# Antibody Fv variants against RutC family protein UK114

Target, RutC family protein UK114: MAQLERKIIETSKNTPPPPFLSQAVSFNNMLFLSGSLGISKDTNKLVEGGAASEATQAIENIKNILEAGNSNLSQVLKTTIYLKDIKDYTAVNEVYFKYFNKDPPARTAFQVAVLPMNASVEIEVIAAVGNVVTSHAKL

Starting Fv, numbered sequentially along each chain: VH: QVQLVQSGAEVKKPGASVKVSCKAFGYTFTDYFLHWVRQAPGQGLEWVGWIFPENGITNYAQKFQGRVTMTRDTSISTAYMELSRLRSDDTAVYYCARLAYGKGDKDIWGQGTMVTVSS VL: DIQMTQSPSSVSASVGDRVTIACRASESVYIFLNWYQQRPGKAPQLLIYAADDLESGVPSRFSGSGSGTDFTLTINSLQPEDFATYYCQQHLEYPWTFGGGTKLEIK

Predicted complex (target, then binder):
């Protein structure tokens, strides 16, 4: 009986995670990423410029984690977007569309009371691992 | 200074096509969506669609699907809108715009291009 | 498509008057509502975003209110430069749609 593997994924391209979470965990050809903030590895701080700048950096951080987990943006299955202020919705959507513009993943977005580091945006992703073929369902 | 400069007025016959240009100055052309909005004489504003210049992806209002084509040349920071099979009710001023939806960068509108379709 | 209905279609008023313009969406647009001013022969200019936030450089005599389906633009103490056409615009769902406009004319 074959054992299933729960793999801890890390990349040094991002800020190291705190000890109570992993950057991502893969299992059964799925990759589960921790929520990403717009933190620059160079400064270990949120990037300046507000929600759009933070969203850009967050997705770049997600790209690094996806690469380490044998995945990429085109294989993302689900995104969840947490906003500090719903007034940033359209601006964040424009950033998001720069990255997710062909056969986009399932998505949820909403406003929250507070995010870690008082961030303007946090993005959580679930992705498929390996070589993936996308097709369109008829029904 | 940040601005959008459009091509000059056009007069066309029904059934023809028109191609309007919009050149960007003073900002990174490839970082922002560029919208097209038209206004018939004495009428209100109507959104035609947008293009994202970095990759050329577009989104058109359904009304224009199949007749409008938006393109760009990133080497000269210029966007184009082409409208085919023109009808008299396509007579309008056509604006390009970098729209803002909240905090951050400001709206920038071109000066408008009058397109007259007459038989 | 979300349809935006403005009323009135035109208003005659004098300098110093208070004017109120209404905008109604056919379905909720929450707060994703802009107001534009268009002077004759000019491109539109953004006045108010997010239903009630003034764009940078817009005088405080302009104010916006409302959420969901019903929105109002108010101009207190009209100035000569305020005689223009005003449009509401939603940006919740494509296609982006505008109200039919309200022309503000000098009495």

All structures and changes in binding described here were computed, not measured.

Trial 1. The predicted affinity of the VL I31A variant sank below that of the starting design, which remained the working design. VL Ile31, in CDR-L1, had rested against target Ile86 and Lys87. The alanine variant could not be placed reliably on the target, so its contacts were unknown. A methyl group was presumably too short to cover that surface.

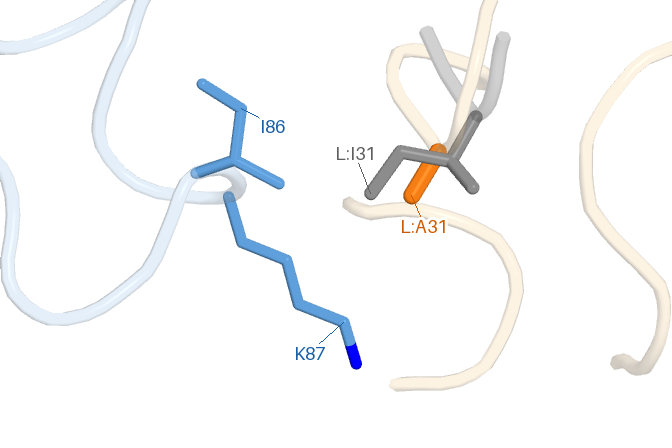
VL I31A beside target Ile86 and Lys87, with the old side chain in gray, the new one in orange and target residues in blue. Only one of the repeated predictions is pictured each time, with dashes for its possible hydrogen bonds; the text goes by what most predictions agree on, which may be fewer bonds.

Trial 2. With VH Y101Q, binding was predicted to be compromised, and the mutation was dropped. VH Tyr101, in CDR-H3, had lain against Thr90 and Glu94 on a target helix. No dependable model of the complex emerged with glutamine. Exchanging the ring for a flexible polar chain may have removed useful nonpolar packing.

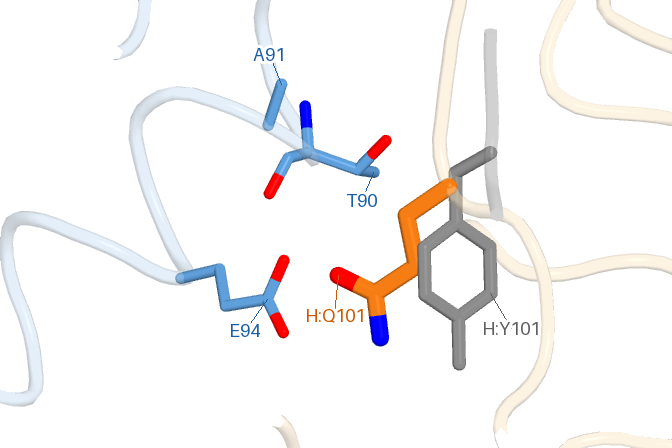
VH Y101Q with target Thr90, Ala91 and Glu94.

Trial 3. In the calculations, VH Y101V appeared to boost binding, and it entered the working design. Valine kept the tyrosine's contacts with target Thr90 and Glu94, and added both packing and a backbone-to-backbone hydrogen bond with target Ala91. Elsewhere, VL Trp96 came against target Thr90, while VH Lys103 lost its salt bridges to target Asp85 and Asp88. The compact, branched side chain probably let the loop settle closer to the helix, outweighing the lost charge pairs.

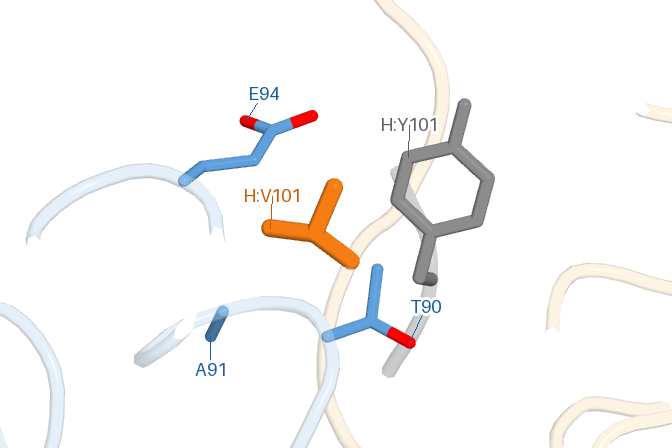
VH Y101V with target Thr90, Ala91 and Glu94.

Trial 4. Versus the working design, the VL Y49V variant was predicted to be a far weaker binder and was set aside. VL Tyr49, a framework residue, had only grazed target Lys87 and Thr90, and the variant gave no trustworthy binding geometry. Such light contacts did not explain so large a loss. The ring may have supported the neighbouring loops.

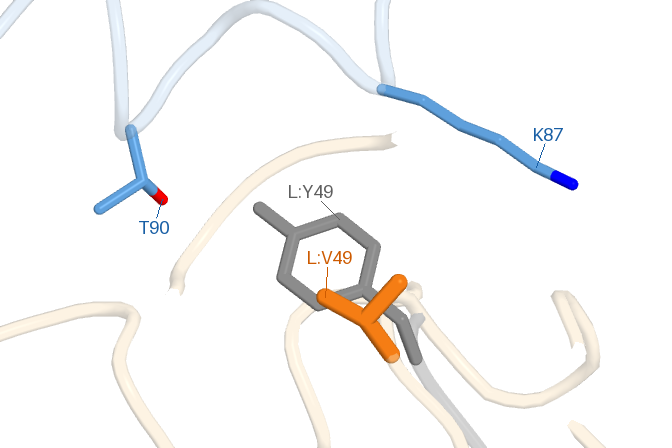
VL Y49V with target Lys87 and Thr90.

Trial 5. The computed outcome of VL F32L for target engagement was an improvement, and the mutation was carried forward. Phenylalanine at this CDR-L1 position had contacted target Tyr89, whereas leucine reached both Tyr89 and Ile86. Packing was also gained between VL Leu92 and target Tyr89, between VL Tyr94 and target Phe97, and between VL Ile31 and target Ile86, a pair also seen in the starting design. Leucine seemed to fit this hydrophobic patch better than a flat ring did, allowing CDR-L3 to close in.

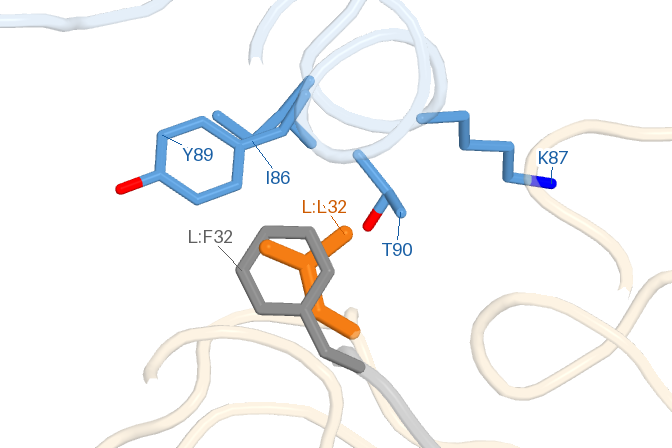
VL F32L with target Ile86, Lys87, Tyr89 and Thr90.

Trial 6. The modelled affinity of the VH K106S variant stayed about level with that of the working design, which kept its lysine. Neither residue at this CDR-H3 position made a lasting contact with the target. That was consistent with a site where length and charge mattered little.

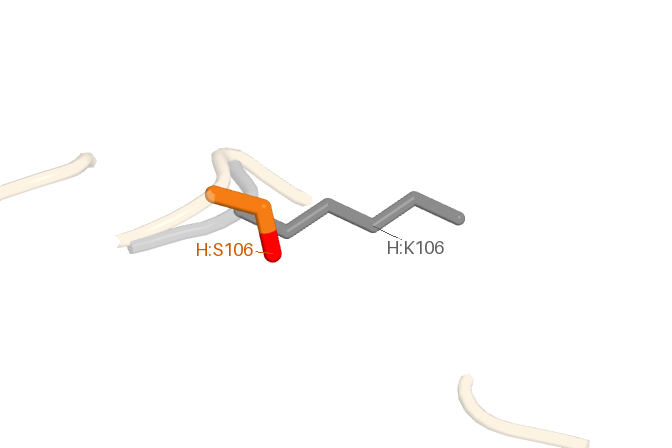
VH K106S, with no target residue near enough to be drawn.

Trial 7. With VL Y94P, binding was expected to suffer, so tyrosine was retained. VL Tyr94, in CDR-L3, had leaned on target Phe97, while proline found no stable partner. A new hydrogen bond from VL Tyr49 to the backbone of target Lys87 apparently did not compensate. The lost aromatic contact was a likely cause, although proline could also have constrained the loop.

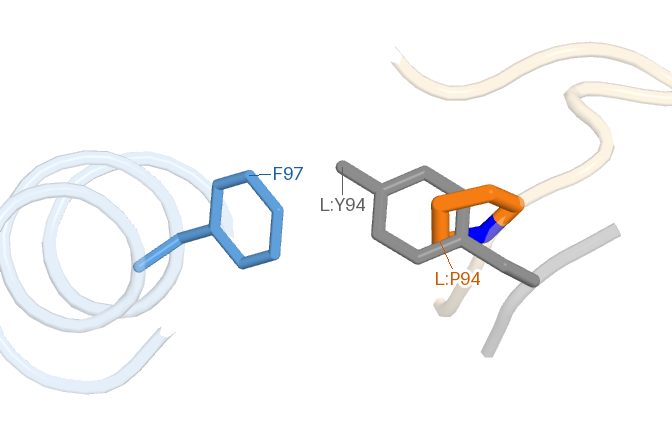
VL Y94P with target Phe97.

Trial 8. According to the modelling, VL I31M appeared to strengthen binding, and it joined the working design. Methionine covered target Ile86 and Lys87, as isoleucine had. Around it, VL Tyr30 gained contact with target Ile86 and VL Leu32 with target Lys87, while VL Asp53 stopped packing against that lysine but kept its salt bridge. The longer, more flexible nonpolar chain may have let CDR-L1 as a whole sit more snugly.

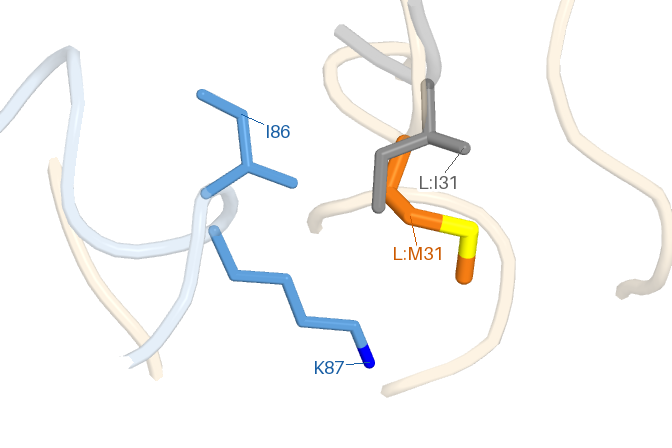
VL I31M with target Ile86 and Lys87.

Trial 9. Compared with the working design, the VL L32F variant was computed to be a much weaker binder, and leucine stayed. The restored phenylalanine touched target Ile86 and Tyr89 but lacked leucine's contact with Lys87. VL Asp53 regained its packing on target Lys87, and VL Tyr30 came away from target Ile86. These shifts undid those seen with VL I31M, suggesting that the rigid ring obstructed that arrangement of the loop.

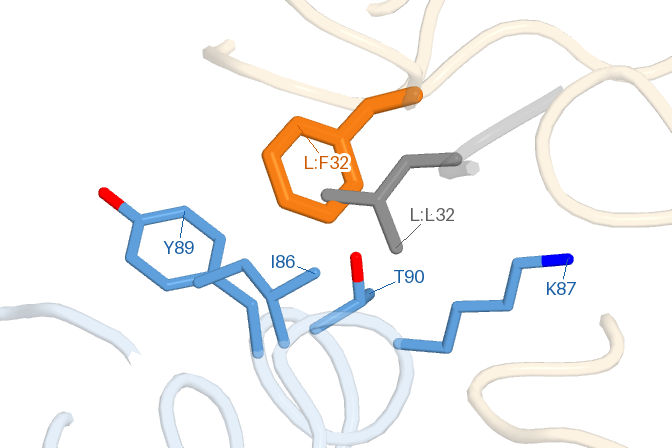
VL L32F with target Ile86, Lys87, Tyr89 and Thr90.

Trial 10. The predicted result of VL L32A for target engagement was a large loss, and the mutation was discarded. Leucine had spanned target Ile86, Lys87 and Tyr89, whereas alanine merely brushed Thr90. The backbone hydrogen bond between VH Val101 and target Ala91 also disappeared. VH Asp31 gained a backbone hydrogen bond to target Lys98, and VL His91 packed against target Thr90, but these seemed a poor exchange for leaving the hydrophobic patch unfilled.

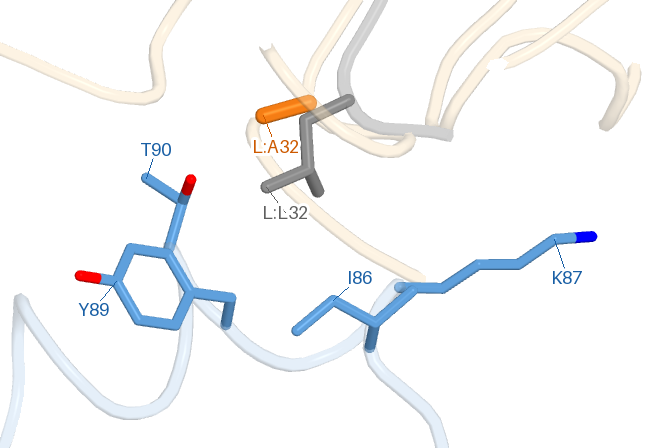
VL L32A with target Ile86, Lys87, Tyr89 and Thr90.

Trial 11. The computed affinity of the VH V101Q variant fell below that of the working design, which kept valine. Glutamine preserved the backbone hydrogen bond with target Ala91 and the contact with Glu94, but lost valine's packing on Thr90 and Ala91. VL Tyr94 also parted from target Phe97. Because the hydrogen bond survived, valine's advantage probably depended at least partly on its nonpolar fit against the helix.

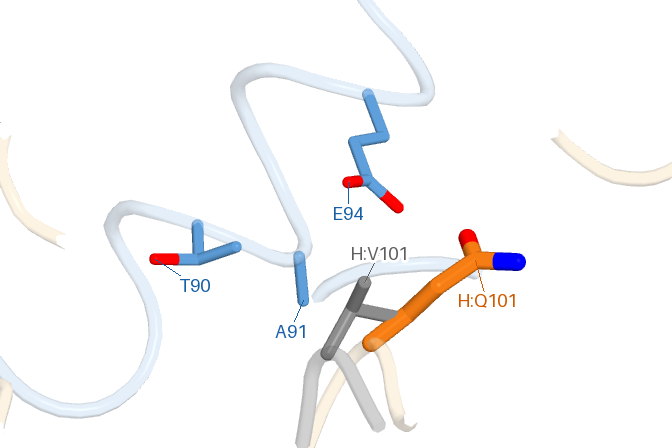
VH V101Q with target Thr90, Ala91 and Glu94.

Trial 12. With VL A50Y, binding was predicted to be impaired, and the working design was unchanged. Like alanine, tyrosine at this CDR-L2 position lay against target Lys87, and it added a hydrogen bond to target Asp88. VH Asp31 gained a backbone hydrogen bond to target Lys98, and VH Phe52 and Ile57 reached target Phe97. However, VH Val101 lost its hydrogen bond with target Ala91, VL Met31 left target Ile86, and VH Phe33 left target Lys98. The bulky ring probably shifted the Fv, trading valuable contacts for less useful ones.

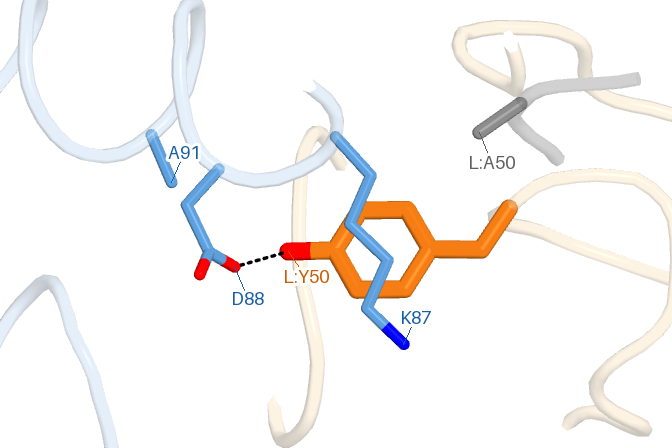
VL A50Y with target Lys87, Asp88 and Ala91.

Trial 13. In the calculations, VL L32D appeared to compromise binding severely, and it was not kept. Leucine had sat against target Ile86, Lys87 and Tyr89, but the aspartate complex was too uncertain for contacts to be assigned. Burying a short, charged side chain on this largely nonpolar surface was probably costly, even with a lysine nearby.

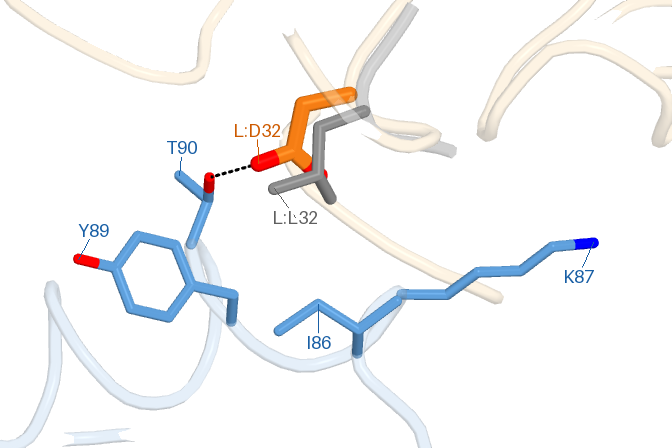
VL L32D with target Ile86, Lys87, Tyr89 and Thr90.

Trial 14. Against the working design, the VL L32V variant was modelled as the weaker binder, so leucine was retained. Valine only skimmed target Ile86 and Thr90, giving up leucine's packing on Ile86, Lys87 and Tyr89. The gains and losses elsewhere matched those of VL A50Y, including the broken hydrogen bond between VH Val101 and target Ala91. Hydrophobic character alone seemed insufficient without leucine's reach.

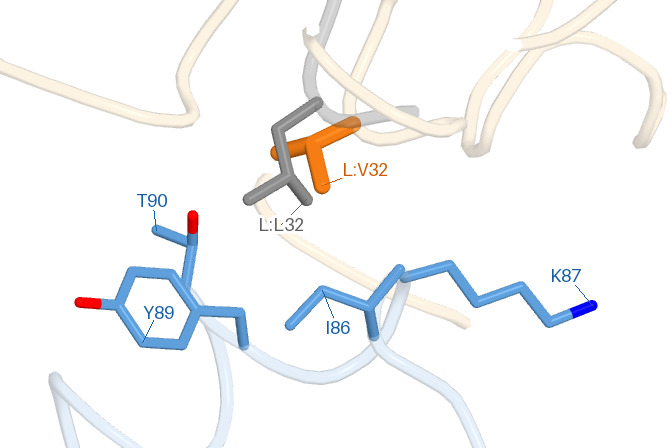
VL L32V with target Ile86, Lys87, Tyr89 and Thr90.

The best design overall carried VH Y101V, VL F32L and VL I31M. It was predicted to bind far better than the starting design, and its interface was modelled with moderate confidence.

Final Fv: VH: QVQLVQSGAEVKKPGASVKVSCKAFGYTFTDYFLHWVRQAPGQGLEWVGWIFPENGITNYAQKFQGRVTMTRDTSISTAYMELSRLRSDDTAVYYCARLAVGKGDKDIWGQGTMVTVSS VL: DIQMTQSPSSVSASVGDRVTIACRASESVYMLLNWYQQRPGKAPQLLIYAADDLESGVPSRFSGSGSGTDFTLTINSLQPEDFATYYCQQHLEYPWTFGGGTKLEIK

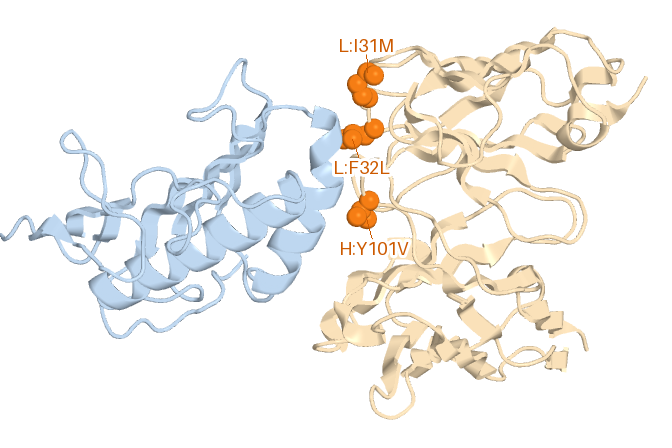
The whole final complex, with the target in pale blue, the Fv in pale orange and the side chains of VH Val101, VL Met31 and VL Leu32 as orange spheres.

The predictions favored closely fitted nonpolar side chains against the helical surface from target Ile86 to Glu94. Leucine suited VL position 32, where it covered target Ile86, Lys87 and Tyr89, with methionine beside it at VL position 31. Valine suited VH position 101, where it met target Thr90, Ala91 and Glu94 and made a backbone hydrogen bond to Ala91. The predictions also favored keeping a small residue at VL position 50, tyrosine at VL position 49, and VL Tyr94 against target Phe97.

Several other contacts in the final model were never tested by mutation. VL Asp52 and Asp53 formed salt bridges with target Lys87, VL His91 and Trp96 engaged target Thr90, and the aromatic VH Phe33, Trp50 and Phe52 together covered target Glu94, Phe97 and Lys98.

The predictions argued against an aromatic ring, a shorter chain or a negative charge at VL position 32, and against glutamine or tyrosine at VH position 101. They likewise disfavored VL I31A, Y49V, A50Y and Y94P. Preserving the close fit of CDR-L1 and CDR-H3 appeared to matter more than adding hydrogen bonds elsewhere.